# Designing a minibinder against an Aeromonas VOC family protein

A protein surface that mixes hydrophobic side chains with charges and exposed backbone poses a chemical problem: a binder must cover the greasy parts without depriving nearby polar groups of hydrogen-bond partners. The target here, a VOC family protein from Aeromonas, presented such a site across a helix, a loop and neighbouring strands.

Target sequence: MTIRAIDHFTLRTRALEQTVAFYREVVGLQEGVRPPFPFAGRWLYADGRPLLHLVASGTDEGLASYLGVRGKDHGSGCIDHISLRAEGADEVQARLLRLDIPFVSRLIPERGELQLFLQDNNGVMVELLFLNDTSQEDKR

Starting binder, 80 residues: SALSPYDRIYIRRFRKKDGKIYYRIEQYRGGKRIKALEYTEAEFERKFKEAFGFEPNYEKLKRHFKRNISLANLIVRKLQ

This is the structural model for those sequences.
């Protein structure tokens, strides 16, 4: 098998600082070290891995040379959402309530899973997926 | 583990004939009202602040209850 997993996602944004704040404060990722690319960006980590790569969009020649030109820096095209595995559903929901973040919840009773759908400041739909940590396991 | 909780929960804030403001939370399962909780405004605000650490806002709660059944159930659970 040659493909192993999704390694990361890259988002272009005209609002880099606001996007960093969303993923740090609302979603709960941690900012960390980034290689010295020839274009502006920030890396956000989950569990020690650089999961989300943010890139400042614009007319940066370094960006155009490295990644090419894109005509759109909002929404996610035909990718409906990105799903992030999360823990602490009560604490996360309480945080979203306190911050007055709009979201929709979905329960998947057959699997004991909870999905929370929220949208970032760039129009990207984000799912926080909480797995049942006490599903049909023996509880003796 | 999450109980199989209510599938719709409504919150209302209203004044009764005694001049006091009340919050009522109505909990449904399968289209049937299963339970209703009622608090004076002062009682609701105290319990909510104890559970969540900030002051409730009715319009925000009403919006969240409409969109977020999981959150609505969490709130009901923490108020009891």
């Amino acid at each position: 098998m040659t493909i192993r997993a999704i390694d990361h996602f890259t988002l272009r944004t005209r609002a880099l600082e606001q996007t960093v704040a969303f993923y740090r404060e609302v979603v709960g990722l941690q900012e960390g070290v980034r290689p010295p690319f020839p274009f502006a960006g920030r890396w956000l980590y989950a569990d020690g891995r650089p999961l989300l790569h943010l890139v400042a969009s614009g007319t940066d020649e370094g960006l155009a040379s490295y990644l090419g030109v894109r005509g759109k820096d909002h929404g996610s095209g035909c990718i409906d959402h990105i799903s992030l595995r999360a823990e602490g559903a009560d604490e996360v929901q309480a945080r979203l309530l306190r911050l007055d973040i709009p979201f929709v919840s979905r329960l998947i009773p057959e699997r004991g899973e909870l999905q929370l759908f929220l949208q970032d400041n760039n129009g990207v739909m984000v799912e926080l997926l909480f797995l049942n940590d006490t599903s049909q396991e023996d509880k003796r | 583990s999450a109980l199989s909780p209510y599938d719709r929960i409504y919150i209302r804030r209203f004044r009764k004939k005694d001049g006091k403001i009340y919050y009522r939370i109505e909990q449904y399962r399968g289209g049937k009202r299963i339970k209703a909780l009622e608090y004076t405004e002062a009682e609701f605000e105290r319990k909510f602040k104890e559970a969540f650490g900030f002051e409730p806002n009715y319009e925000k709660l009403k919006r969240h209850f409409k969109r977020n059944i999981s959150l609505a159930n969490l709130i009901v659970r923490k108020l009891q």

All structures and binding outcomes here came from computation, not measurement. Each step made one change to the template, meaning the best design so far, and was compared with it.

## Step 1: Serine 70 to alanine

Binder Ser70, in helix 3, hydrogen-bonded to target Gln93, touched target Leu114, and bonded through its backbone to target Ser105. In this binder, alanine reduced predicted binding.

Alanine kept the other contacts but lost the bond to Gln93, and binder His64 lost its bond to target Asp100. Removing the hydroxyl with nothing in return probably explained the cost. Serine stayed.

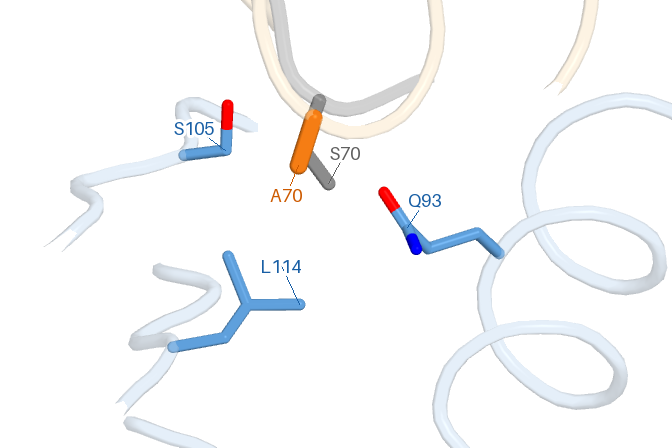
Serine 70 (gray) to alanine (orange), with target Gln93, Ser105 and Leu114 in blue. Each close-up shows one of several predicted models, with close polar atoms joined by dashes; some don't hold up in repeat predictions, and the text doesn't count them.

## Step 2: Asparagine 68 to methionine

Asn68, in a binder loop, hydrogen-bonded to the backbone of target Phe103 and Val104 and rested against Phe103. For binding to the target, methionine was predicted to be detrimental.

The binder shifted, and methionine retained only the packing. Exposed backbone likely needed a polar partner, so asparagine suited this position better.

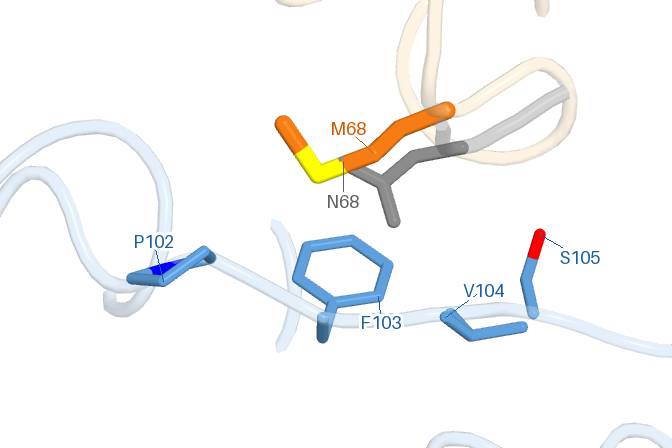
Asparagine 68 to methionine, with target Pro102, Phe103, Val104 and Ser105.

## Step 3: Leucine 71 to serine

Binder Leu71, in helix 3, nestled against target Gln93, Leu97 and Phe103, its backbone hydrogen-bonded to Gln93. The computed verdict on serine was a setback.

In a shifted pose, serine touched only Phe103. It was probably too small and polar to cover this patch, and leucine remained.

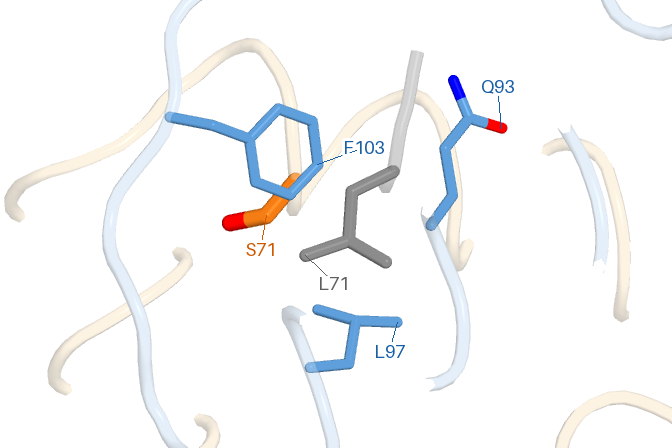
Leucine 71 to serine, with target Gln93, Leu97 and Phe103.

## Step 4: Serine 70 to isoleucine

Binder Ser70 still contacted target Gln93, Ser105 and Leu114. With isoleucine there, predicted affinity held roughly steady.

Isoleucine gave up serine's hydrogen bonds but lay against target Ser105, Arg106, Leu107 and Leu114. Broader packing apparently offset the polar losses. The template was unchanged.

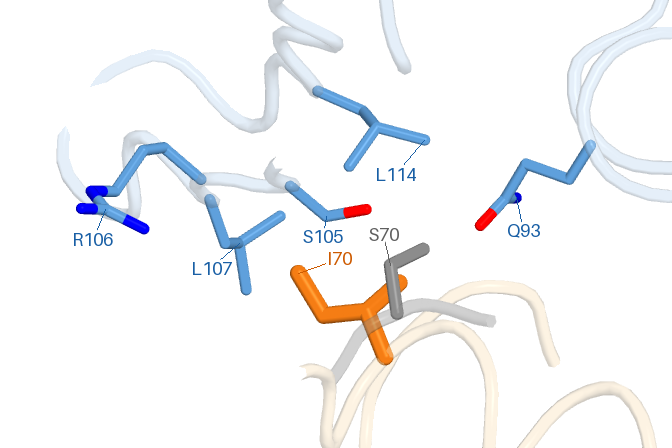
Serine 70 to isoleucine, with target Gln93, Ser105, Arg106, Leu107 and Leu114.

## Step 5: Leucine 74 to valine

Binder Leu74, in helix 3, leaned on target Asp90. When valine was introduced into the template, modelled binding stayed about level.

Valine touched target Gln93 as well as Asp90, but the binder moved and lost some contacts with target Asp100 and Leu114. Gains and losses may have cancelled, and leucine was retained.

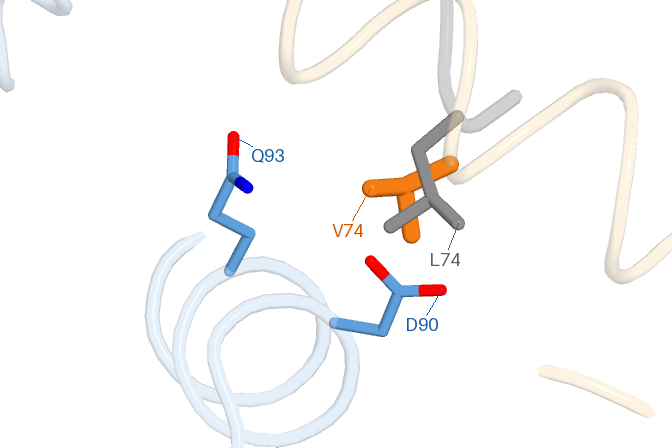
Leucine 74 to valine, with target Asp90 and Gln93.

## Step 6: Histidine 64 to arginine

Binder His64, in helix 2, touched target Leu97 and hydrogen-bonded to target Asp100. In this binder, arginine boosted predicted binding.

Arginine still touched Leu97 but now bonded to the backbone of target Leu96 and Ile101. Its length probably brought hydrogen-bond donors within reach of those carbonyls. Arg64 entered the template.

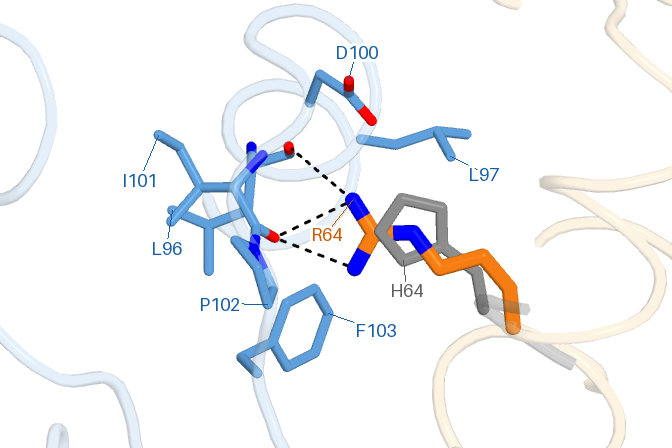
Histidine 64 to arginine, with target Leu96, Leu97, Asp100 and Ile101.

## Step 7: Leucine 71 to glutamine

Binder Leu71 sat against target Gln93, Leu97 and Phe103. For predicted binding, glutamine was severely detrimental.

No reliable bound arrangement emerged, so its contacts could not be read. A polar amide plausibly made a poor neighbour for Leu97 and Phe103. Leucine stayed.

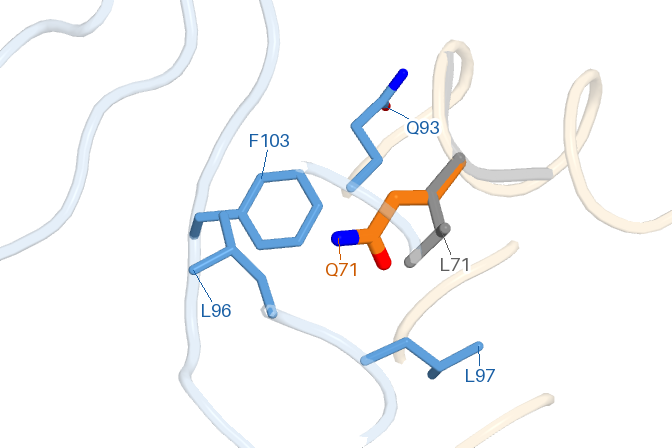
Leucine 71 to glutamine, overlaid on the earlier design's pose, with target Gln93, Leu97 and Phe103.

## Step 8: Lysine 60 to histidine

Binder Lys60, in helix 2, lay against target Asp100 and formed a salt bridge with it. Histidine amounted to a predicted setback.

Shorter and usually uncharged, it scarcely reached Asp100. Binder Arg64 picked up a salt bridge to that aspartate, seemingly without making up the loss. Lysine was kept.

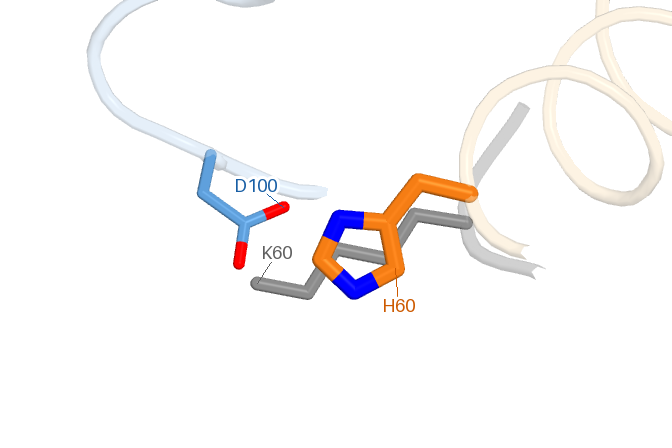
Lysine 60 to histidine, with target Asp100.

## Step 9: Arginine 64 to methionine

Binder Arg64 bonded to the backbone of target Leu96 and Ile101 and touched target Leu97. With methionine, computed affinity went down.

The pose shifted, and methionine preserved only the Leu97 contact. The missing backbone bonds were the likely cause, and the template kept arginine.

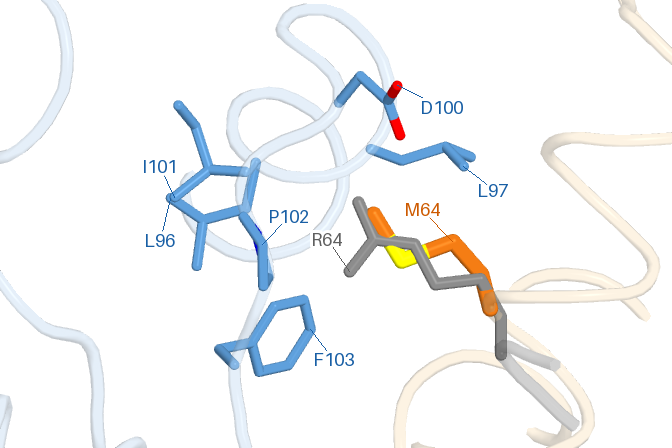
Arginine 64 to methionine, with target Leu96, Leu97 and Ile101.

## Step 10: Arginine 64 to tyrosine

Binder Arg64 again began with its contacts to target Leu96, Leu97 and Ile101. When tyrosine took its place, predicted binding held about steady.

The ring met target Leu97, Asp100 and Phe103, with hydrogen bonds to Asp100 and the Ile101 backbone. Arginine and tyrosine both bonded to Ile101, whereas histidine and methionine did not, suggesting that this bond mattered more than charge. Arginine remained.

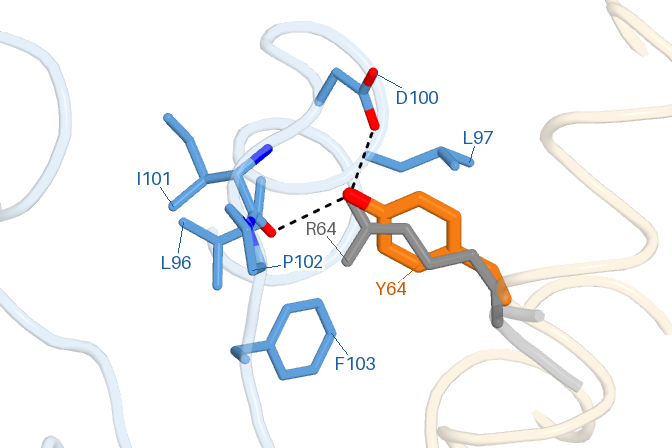
Arginine 64 to tyrosine, with target Leu97, Asp100, Ile101 and Phe103.

## Step 11: Serine 70 to threonine

In this template, binder Ser70 hydrogen-bonded to target Gln93 and Ser105 but no longer touched target Leu114. Threonine boosted modelled binding.

It bonded to Gln93 and Ser105 while packing against Ser105 and Leu114. A hydroxyl and a methyl together appeared to combine serine's polarity with some of isoleucine's bulk. Thr70 was carried forward.

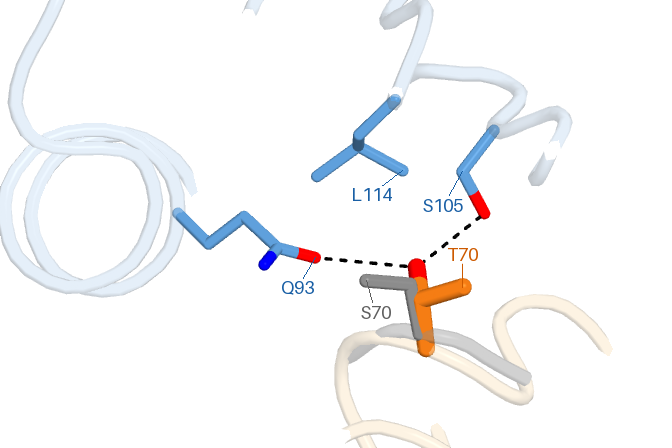
Serine 70 to threonine, with target Gln93, Ser105 and Leu114.

## Step 12: Phenylalanine 54 to aspartate

Phe54, in a binder loop, covered target Leu97 and Arg98. For binding, aspartate was predicted to be highly detrimental.

The variant could not be placed with confidence. Although aspartate could in principle pair with Arg98, losing the broad nonpolar ring probably mattered more. Phenylalanine stayed.

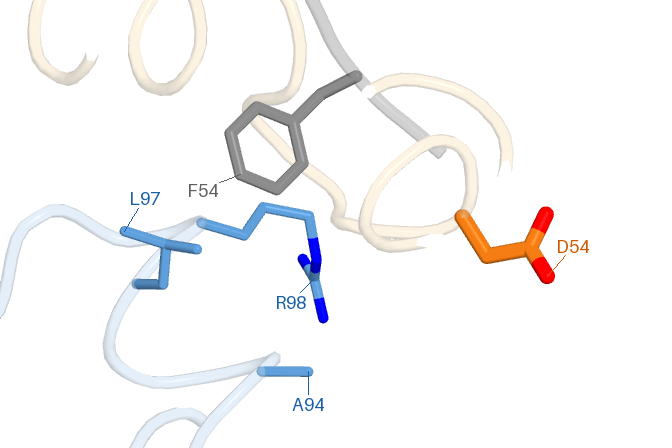
Phenylalanine 54 to aspartate, overlaid on the earlier design's pose, with target Ala94, Leu97 and Arg98.

## Step 13: Arginine 77 to glutamine

Binder Arg77, in helix 3, formed a salt bridge with target Asp90. The modelled result for glutamine was a setback.

It made no lasting target contact, presumably lacking both the reach and the charge. Arginine was retained.

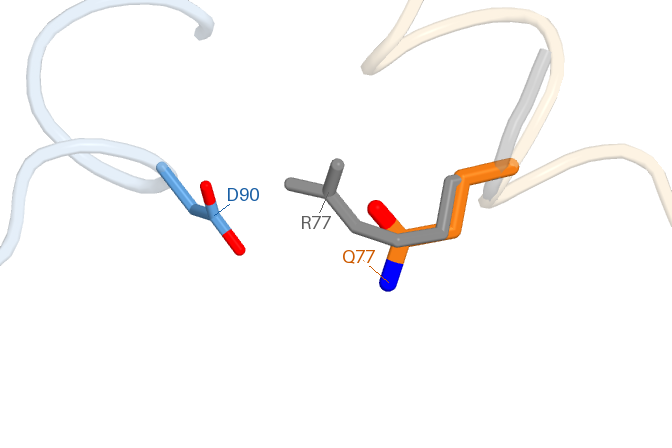
Arginine 77 to glutamine, with target Asp90.

## Step 14: Serine 4 to tyrosine

Ser4, in a loop near the binder's amino terminus, only grazed target Leu107. With tyrosine, predicted affinity went up.

Tyrosine rested on Leu107 and hydrogen-bonded to target Gln93. Its hydroxyl-tipped ring likely spanned a gap that serine could not. Tyr4 joined the template.

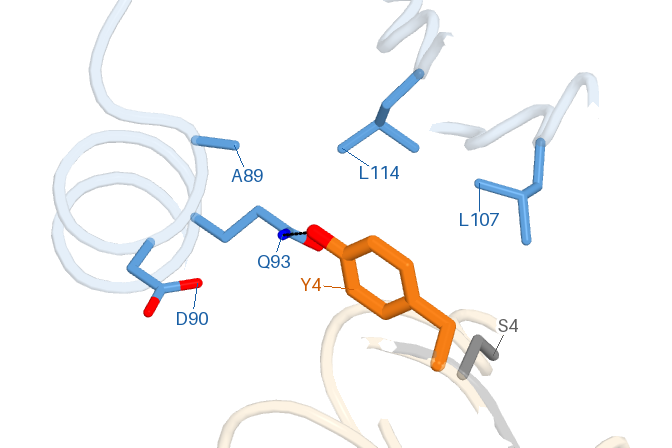
Serine 4 to tyrosine, with target Gln93 and Leu107.

## Step 15: Phenylalanine 54 to proline

Binder Phe54 still lay across target Leu97 and Arg98. When proline was introduced, computed binding declined sharply.

Proline touched only Arg98, and binder Arg64 and Lys78 lost their respective bonds to target Leu96 and Asp90. The small, rigid ring probably covered too little and may have distorted the loop. The change was not kept.

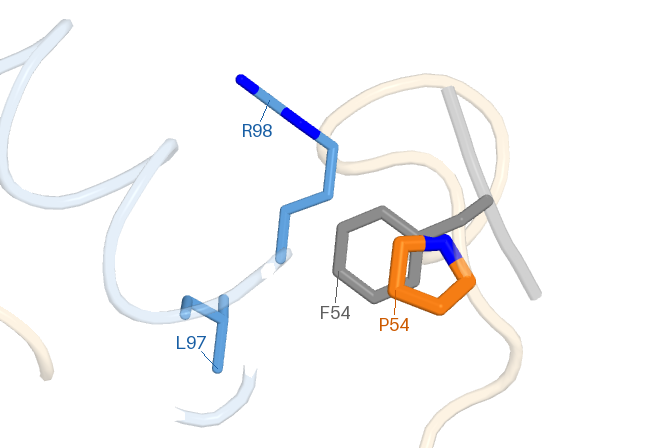
Phenylalanine 54 to proline, with target Leu97 and Arg98.

## Step 16: Isoleucine 75 to tryptophan

Binder Ile75, in helix 3, pressed against target Leu97. In this binder, tryptophan greatly reduced predicted binding.

With no trustworthy pose, contacts could not explain the result, though the bulky indole may have overcrowded the space around Leu97. Isoleucine remained.

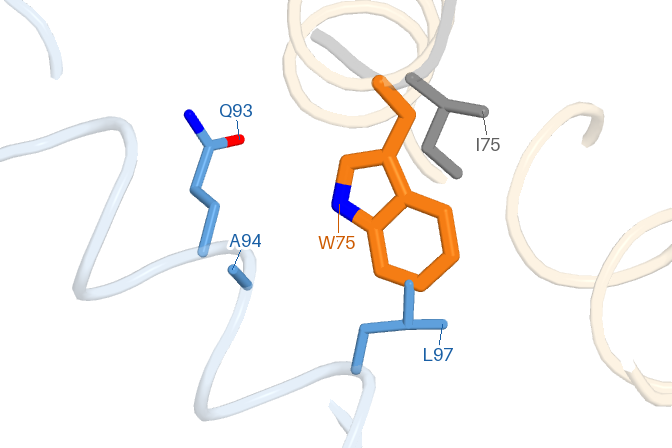
Isoleucine 75 to tryptophan, overlaid on the earlier design's pose, with target Gln93, Ala94 and Leu97.

## Step 17: Leucine 71 to serine

In the updated template, binder Leu71 still met target Gln93, Leu97 and Phe103. For modelled binding, serine was strongly detrimental.

It merely brushed Phe103, while binder Phe48 lost contact with Leu97 and binder Arg64 lost its bond to target Leu96. The intervening changes apparently could not replace this hydrophobic packing, so leucine stayed.

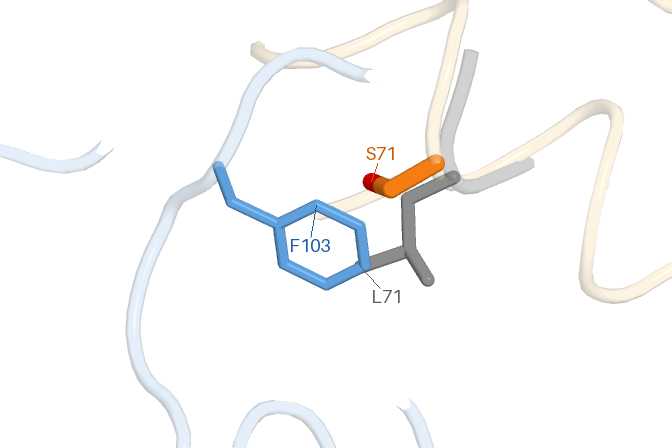
Leucine 71 to serine, with the old binder overlaid on the new pose beside target Phe103.

## Step 18: Phenylalanine 54 to aspartate

Binder Phe54 contacted target Leu97 and Arg98 in a template that now included Tyr4. The predicted verdict on aspartate was a major setback.

Again no dependable pose emerged. As with proline, loss of cover over Leu97 was a plausible cause, and phenylalanine was kept.

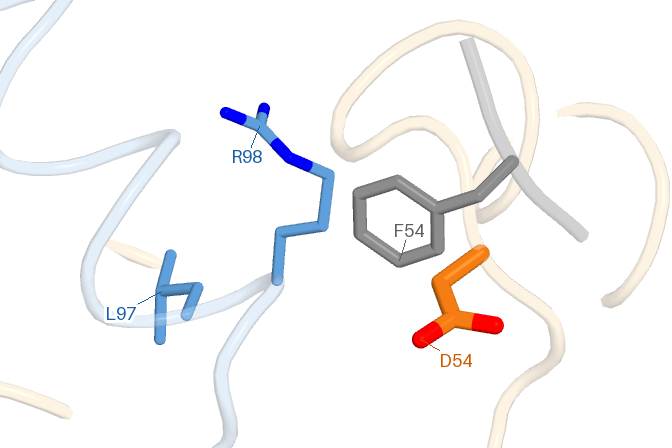
Phenylalanine 54 to aspartate, with target Leu97 and Arg98.

## The final design and what the target favored

The best design combined histidine 64 to arginine, serine 70 to threonine and serine 4 to tyrosine. It was predicted to bind far better than the start, with a confidently modelled interface.

Final sequence: SALYPYDRIYIRRFRKKDGKIYYRIEQYRGGKRIKALEYTEAEFERKFKEAFGFEPNYEKLKRRFKRNITLANLIVRKLQ

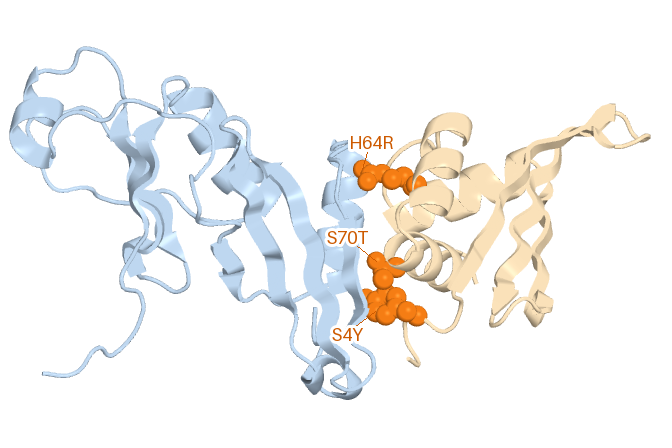
The final complex, with the target pale blue, the binder pale orange and the changed side chains Tyr4, Arg64 and Thr70 as orange spheres.

The predictions favored a fitted hydrophobic cluster around target Leu97, supplied by binder Phe48, Phe54, Leu71 and Ile75. The largest predicted losses came from disturbing it with polar residues at 71, aspartate or proline at 54, or tryptophan at 75.

Around that cluster, they favored side chains that both packed and hydrogen-bonded. On the binder, this meant arginine or tyrosine at 64 and asparagine at 68 for the target's exposed backbone, with threonine at 70 and tyrosine at 4 for target Gln93 and the nearby leucines. Methionine at 64 or 68 and alanine at 70 were disfavored, while position 74 accepted leucine or valine.

At the acidic edges, the predictions preferred long, positive side chains over shorter, neutral ones, with binder Lys60 facing target Asp100 and binder Arg77 facing target Asp90.